A minibinder for the ribosomal protein bS18 alanine acetyltransferase

The starting design is a 66-residue helical minibinder that lays its third helix across the target, the [ribosomal protein bS18]-alanine N-acetyltransferase from Eubacteriales. All structures and binding effects described here come from computer prediction, not from experiment.

Target sequence: MILIAPVNQEDIAAICEMERRFFSPPYSQSALEHEKTHPDAVFLAAREEERLVGYVLLRCLGDEGELHRIAVLPEWRGRGIALGLLANGIDLCARRGAGTIWLEVREGNAPARALYSRFGFTQEGLRKRYYEDPQEDAVIMAYRAPRGKEETPC

Starting binder sequence: RPKYTERELRRALRGASEEEARRIFQKVAEQAERLEGSEDPEDRDIYRQAFRQQQEVEYYLADNFQ

Co-folded model of the target and the binder:
Amino acid sequence: MILIAPVNQEDIAAICEMERRFFSPPYSQSALEHEKTHPDAVFLAAREEERLVGYVLLRCLGDEGELHRIAVLPEWRGRGIALGLLANGIDLCARRGAGTIWLEVREGNAPARALYSRFGFTQEGLRKRYYEDPQEDAVIMAYRAPRGKEETPC
Amino acid sequence: RPKYTERELRRALRGASEEEARRIFQKVAEQAERLEGSEDPEDRDIYRQAFRQQQEVEYYLADNFQ
Repeated sequence: MILIAPVNQEDIAAICEMERRFFSPPYSQSALEHEKTHPDAVFLAAREEERLVGYVLLRCLGDEGELHRIAVLPEWRGRGIALGLLANGIDLCARRGAGTIWLEVREGNAPARALYSRFGFTQEGLRKRYYEDPQEDAVIMAYRAPRGKEETPC
Repeated sequence: RPKYTERELRRALRGASEEEARRIFQKVAEQAERLEGSEDPEDRDIYRQAFRQQQEVEYYLADNFQ
């Protein structure tokens, strides 16, 4: 059973390992620890029992949010874990007032773009020559959370 | 229109002192503040980039000056 919950200190080593495997440049341990305690961060782990199998990092920016990272271990892909991480992370941002979530993705990253489209992100634009090594455009995508909340602050 | 390109920001932070990095943070934070209320799509894009740049400076500070 996959449980999704906030990243804790015990997750950091496994996240560092995944960062080194899947990203260039990886986030450092110091950066991950910074995000774990940052007031604007939504940083969630997906675990099977005690094993980290995926994570998501978002930042809330007032009435918007931004997706900065999502990863799932290769042997755990295709099971809806990434969709679950997105759903939970975006819901937490929406509860904090961030009803639109933005992201950048390499134009050539077809798997990531397909995941985001399946979740309900739509392409909103391009940032020309945004990425380096190799140089590549970024596709800008957005997700607008449904306006189903009826809670009035008072 | 962003205060820095991605490449310019990395170059500005390379070997930066804590004081220099905090000055860079201030510059990108001021750009974000000036654009906060705009509904112009180009300004909204620059606004989001400014927050990404703030995060990058935060990571540099965490890596080097914790």

Early in that helix, the binder's Arg44, Arg48 and Arg52 pair with glutamates on the target's strands. Further along, its Glu58, Tyr59 and Ala62 rest against a target helix.

The first candidate makes two third-helix substitutions, Y47M and F51H, and predicted affinity increases sharply. Binder position 47 only grazes the target with either side chain. His51 keeps the phenylalanine's packing on target Leu61 and adds packing and a hydrogen bond with target Glu66. A polar ring may suit this partly acidic spot, though the substitutions' effects cannot be separated. Both are carried forward.

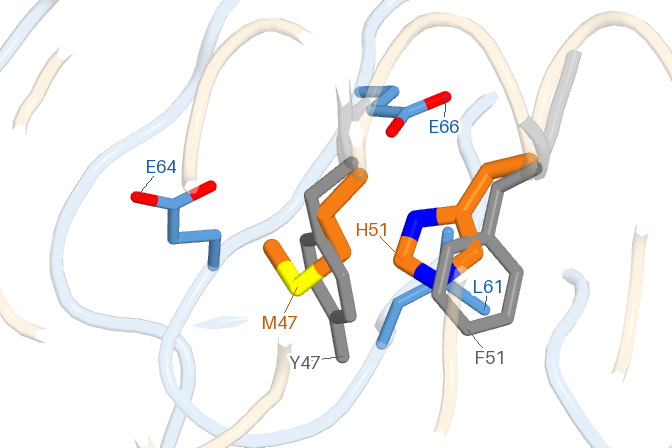
F51H and Y47M near target Leu61, Glu64 and Glu66, with old side chains gray, new ones orange and target residues blue. These views use one predicted model apiece and draw its polar contacts as dashes; the description keeps to bonds found in a majority of the models.

Next come E6V in the first helix and R44F in the third. Predicted affinity decreases greatly, and the model cannot place the binder reliably. Binder Glu6 only brushed target Tyr130, whereas Arg44 formed salt bridges with target Asp63 and Glu64. Phenylalanine cannot replace those, making it the likelier cause.

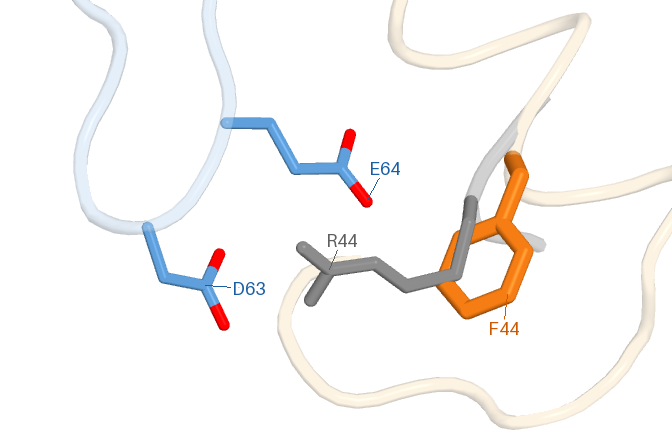
R44F beside target Asp63 and Glu64.

With R10K in the first helix and R48L in the third, predicted affinity decreases steeply, leaving no trustworthy pose. Binder Arg10 paired with target Glu132, while Arg48 paired with target Glu64 and lay against Trp102. Lysine preserves a positive charge and leucine does not, so suspicion falls mainly on position 48.

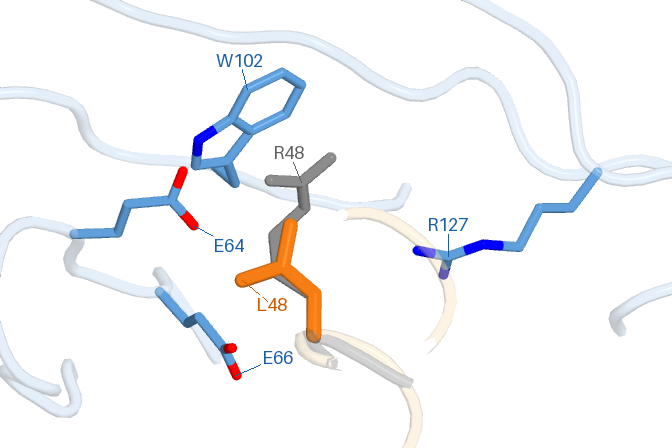
R48L, overlaid on the earlier pose, with target Glu64, Trp102 and Arg127.

Combining R48K and E58Y brings a large decrease in predicted affinity. The binding arrangement becomes uncertain. Lysine lacks the flat guanidinium group of binder Arg48, and tyrosine cannot reproduce binder Glu58's salt bridge to target Arg59. Either loss could matter.

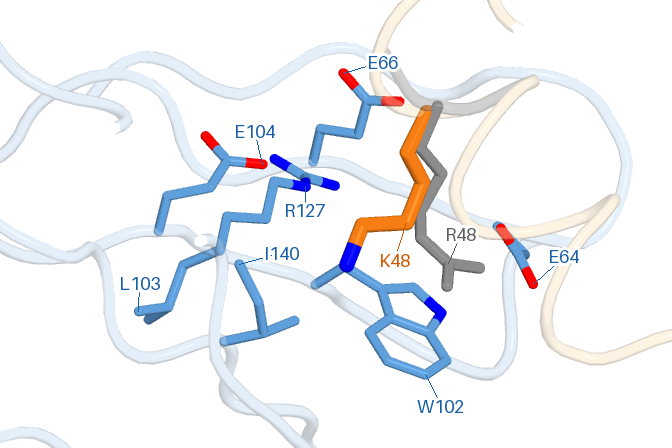
R48K, superimposed on the earlier pose, near target Glu64, Trp102 and Arg127.

When Q55M and Y59H enter the third helix, predicted affinity increases. Binder Gln55 hydrogen-bonded to target Tyr27 and His68; methionine instead packs against both and against target Arg59, suggesting that a flexible nonpolar chain fits here. Binder His59 gives up the tyrosine's contact with target His34 but retains Tyr27, Ala31 and the hydrogen bond to Glu35. Binder Glu58 also gains a hydrogen bond to target His38. This becomes the best design so far.

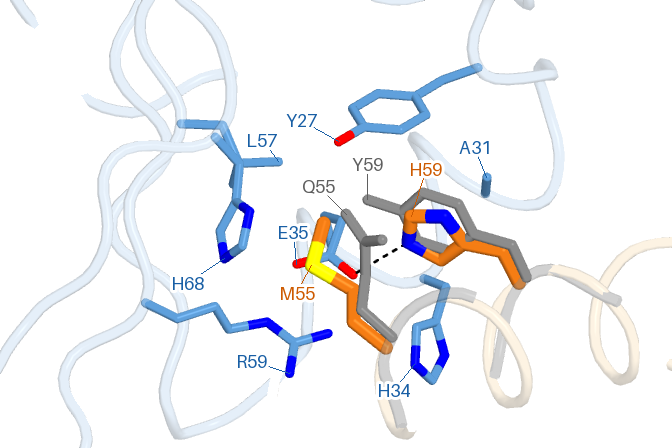
Q55M and Y59H among target Tyr27, Ala31, Glu35, Arg59 and His68.

The next candidate pairs P2N, in the N-terminal loop, with the reversion M55Q. Predicted affinity decreases. Binder position 2 makes no lasting contact either way. Gln55 hydrogen-bonds to target Glu35 and His68 but loses the packing on Tyr27, and binder Glu58 lets go of target His38. Methionine thus probably contributed to the previous gain.

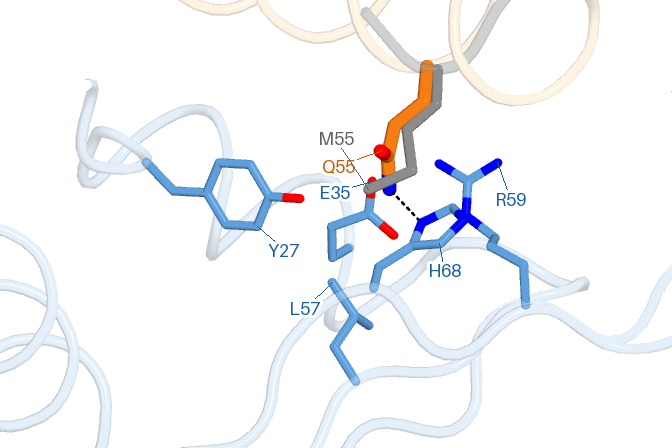
M55Q with target Tyr27, Glu35, Arg59 and His68.

E33G in the second helix and G37K in the following loop leave predicted affinity essentially unchanged. Neither position engages the target steadily, before or after. The substitutions are not kept.

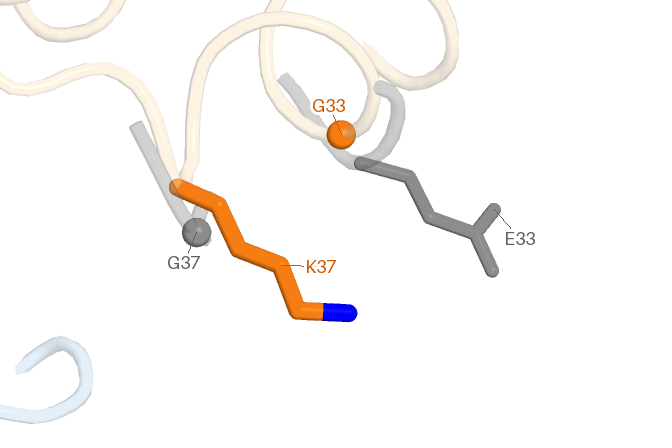
E33G and G37K, with no target residue near enough to draw.

For R44E with E58D, the decrease in predicted affinity is large. No dependable pose emerges. Glutamate at binder position 44 would face the acidic target Asp63 and Glu64, presumably turning attraction into repulsion. Aspartate at 58 keeps its charge but may be too short for target His34, His38 and Arg59.

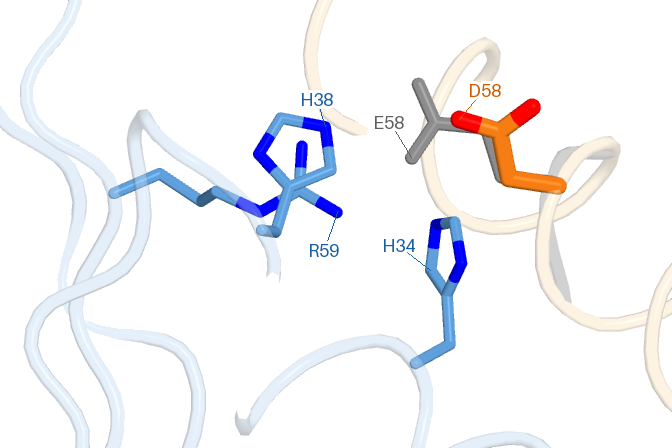
E58D, placed on the earlier pose, with target His34, His38 and Arg59.

Predicted affinity decreases substantially with R48Y and Q49L, neighbors in the third helix. Binder Tyr48 packs on target Glu66, Trp102, Leu103 and Glu104, but the salt bridge to Glu64 is gone. Leu49 meets target Tyr130, where glutamine met Arg127. The binder shifts, and its Arg10 and Arg44 lose salt bridges to target Glu132 and Asp63, respectively. New packing apparently cannot make up for the lost charge pairs.

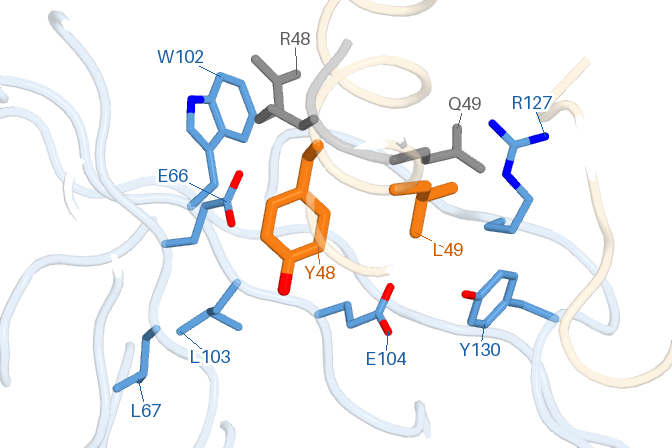
R48Y and Q49L near target Glu66, Trp102, Glu104, Arg127 and Tyr130.

Introducing E58Q and A62Q late in the third helix decreases predicted affinity markedly. Binder Gln58 holds only a hydrogen bond to target Arg59, losing the salt bridge and the contacts with His34 and His38. Gln62 retains alanine's contact with target Ser30 and also reaches His34. The missing negative charge is a plausible cause, though added bulk at 62 may contribute.

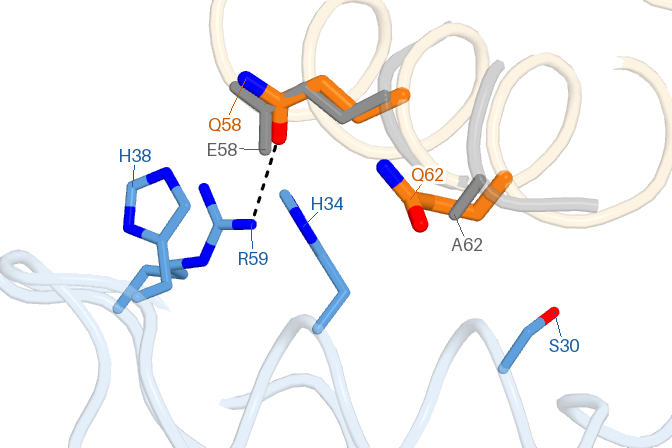
E58Q and A62Q with target Ser30, His34, His38 and Arg59.

R44M and R52E together produce a steep decrease in predicted affinity. The binder's placement is left in doubt. Its Arg52 paired with target Glu104 and hydrogen-bonded to Tyr130, so glutamate would likely be repelled there. Methionine at 44 offers length but no charge for target Asp63 and Glu64.

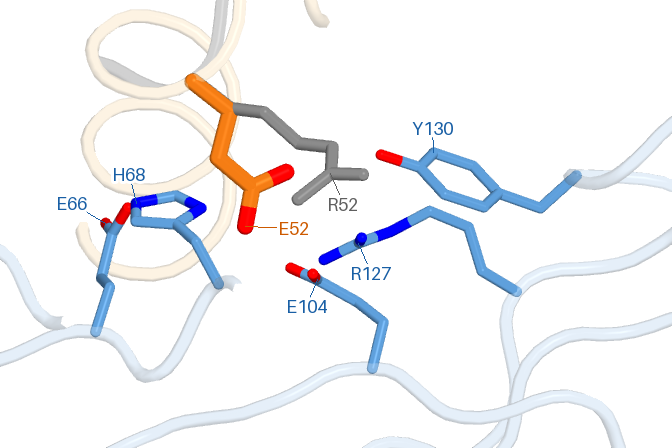
R52E, laid onto the earlier pose, near target Glu66, Glu104 and Tyr130.

Another candidate carries R10Y and H59L, and predicted affinity decreases greatly. Binder Tyr10 loses the link to target Glu132. Leu59 packs on target Tyr27, Ala31, His34 and Glu35 but cannot hydrogen-bond to Glu35, which may leave that carboxylate poorly satisfied. Binder Met55 also loses target Tyr27.

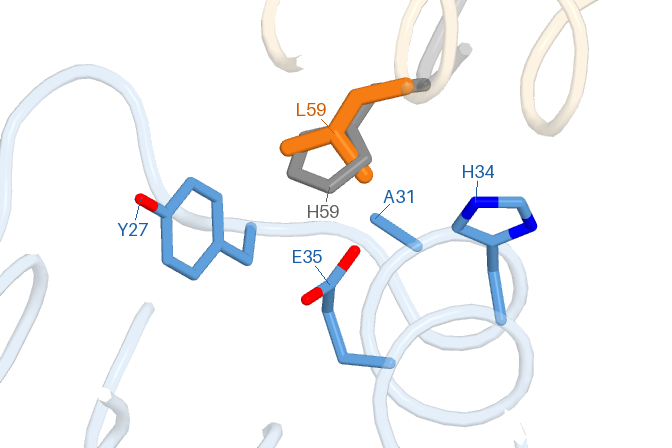
H59L with target Tyr27, Ala31, His34 and Glu35.

Predicted affinity holds about steady with Q49S and H51Y. The shorter binder Ser49 scarcely reaches target Arg127, while Tyr51 packs on target Leu61 as histidine did. In the best design so far, His51 no longer shows its hydrogen bond to target Glu66, so little may be at stake in this exchange. Binder Arg52 gains a salt bridge to that glutamate. Neither substitution is retained.

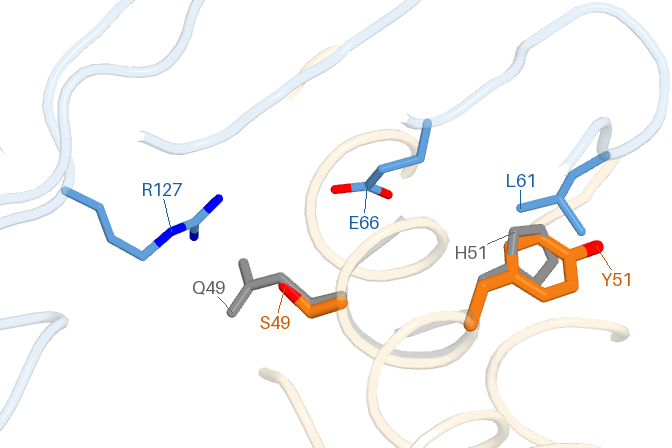
H51Y and Q49S beside target Leu61, Glu66 and Arg127.

With R44D and R52Y comes a large decrease in predicted affinity, and no convincing complex. Binder Asp44 would bring negative charge to target Asp63 and Glu64, and Tyr52 cannot form a salt bridge with target Glu104. Both probably weaken the charge match.

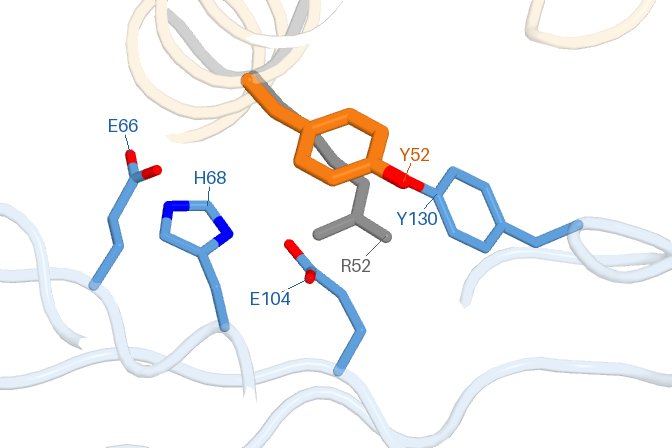
R52Y, set on the earlier pose, with target Glu66, His68, Glu104 and Tyr130.

The pair R52H and H59N decreases predicted affinity sharply. Binder His52 rests on target His68, giving up Glu104 and Tyr130. Asn59 touches only target Ala31, losing Tyr27 and Glu35. Both side chains seem too short for the former partners, and polarity alone appears insufficient at 59.

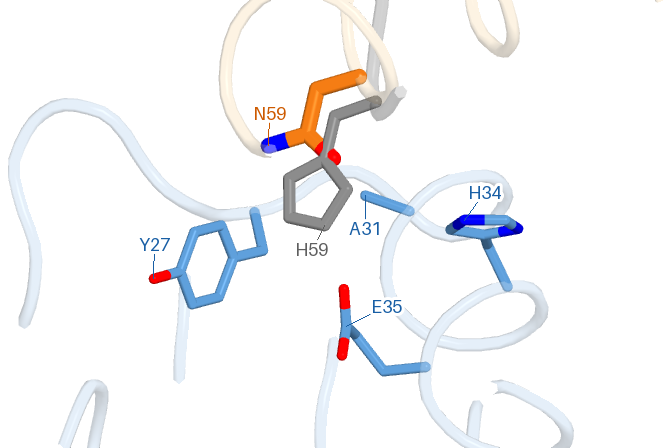
H59N near target Tyr27, Ala31, His34 and Glu35.

R10Q, with D63A near the end of the third helix, leaves predicted affinity about the same. Binder Gln10 drops the salt bridge to target Glu132, Ala63 loses the hydrogen bond to target Ser28, and Met55 slips off target Tyr27. The contacts do not explain why this costs so little. Arg10 appears dispensable, which points toward R48L and H59L as the main causes of the earlier decreases involving position 10. These substitutions are not kept.

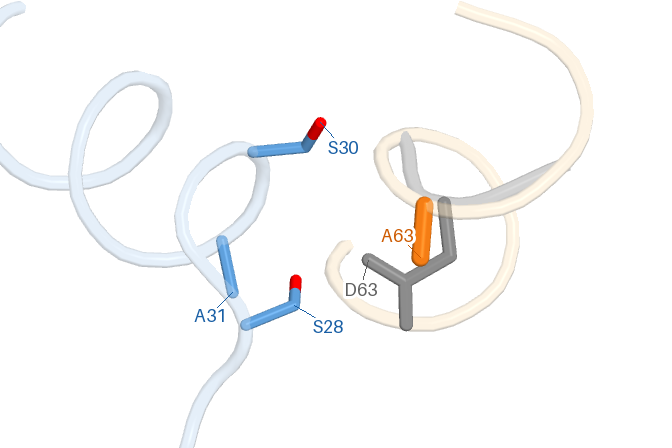
D63A with target Ser28, Ser30 and Ala31.

The best design overall carries Y47M, F51H, Q55M and Y59H. Its predicted affinity is far higher than that of the starting design, and its interface is modelled with confidence.

Final binder sequence: RPKYTERELRRALRGASEEEARRIFQKVAEQAERLEGSEDPEDRDIMRQAHRQQMEVEHYLADNFQ

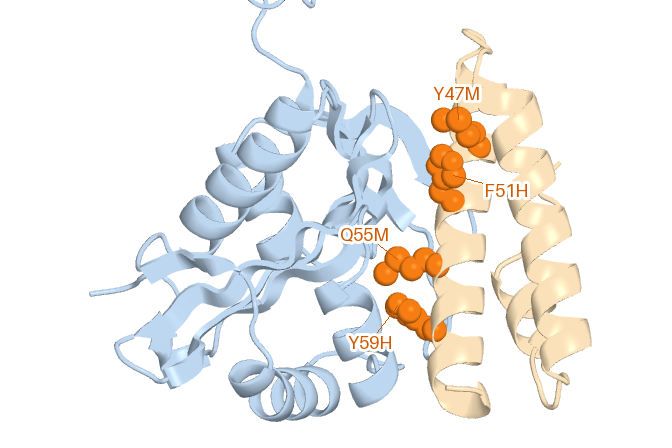
The whole final complex, with the target pale blue, the binder pale orange and side chains that differ from the start as orange spheres.

For this target, the predictions favor a third helix with arginines at 44, 48 and 52, facing target Asp63, Glu64 and Glu104, and a glutamate at 58 that reaches target Arg59, His34 and His38. Every candidate altering one of these positions showed a large decrease in predicted affinity, although each carried a second substitution.

They also favor methionine at binder position 55 against target Tyr27 and His68, a ring at 51 against target Leu61, and a hydrogen-bonding ring such as histidine at 59 for target Tyr27 and Glu35. Binder positions 10, 33, 37, 49 and 63 look more tolerant. The changes they disfavor are neutralizing or reversing the key charges, shortening those side chains, and placing leucine or asparagine at binder position 59.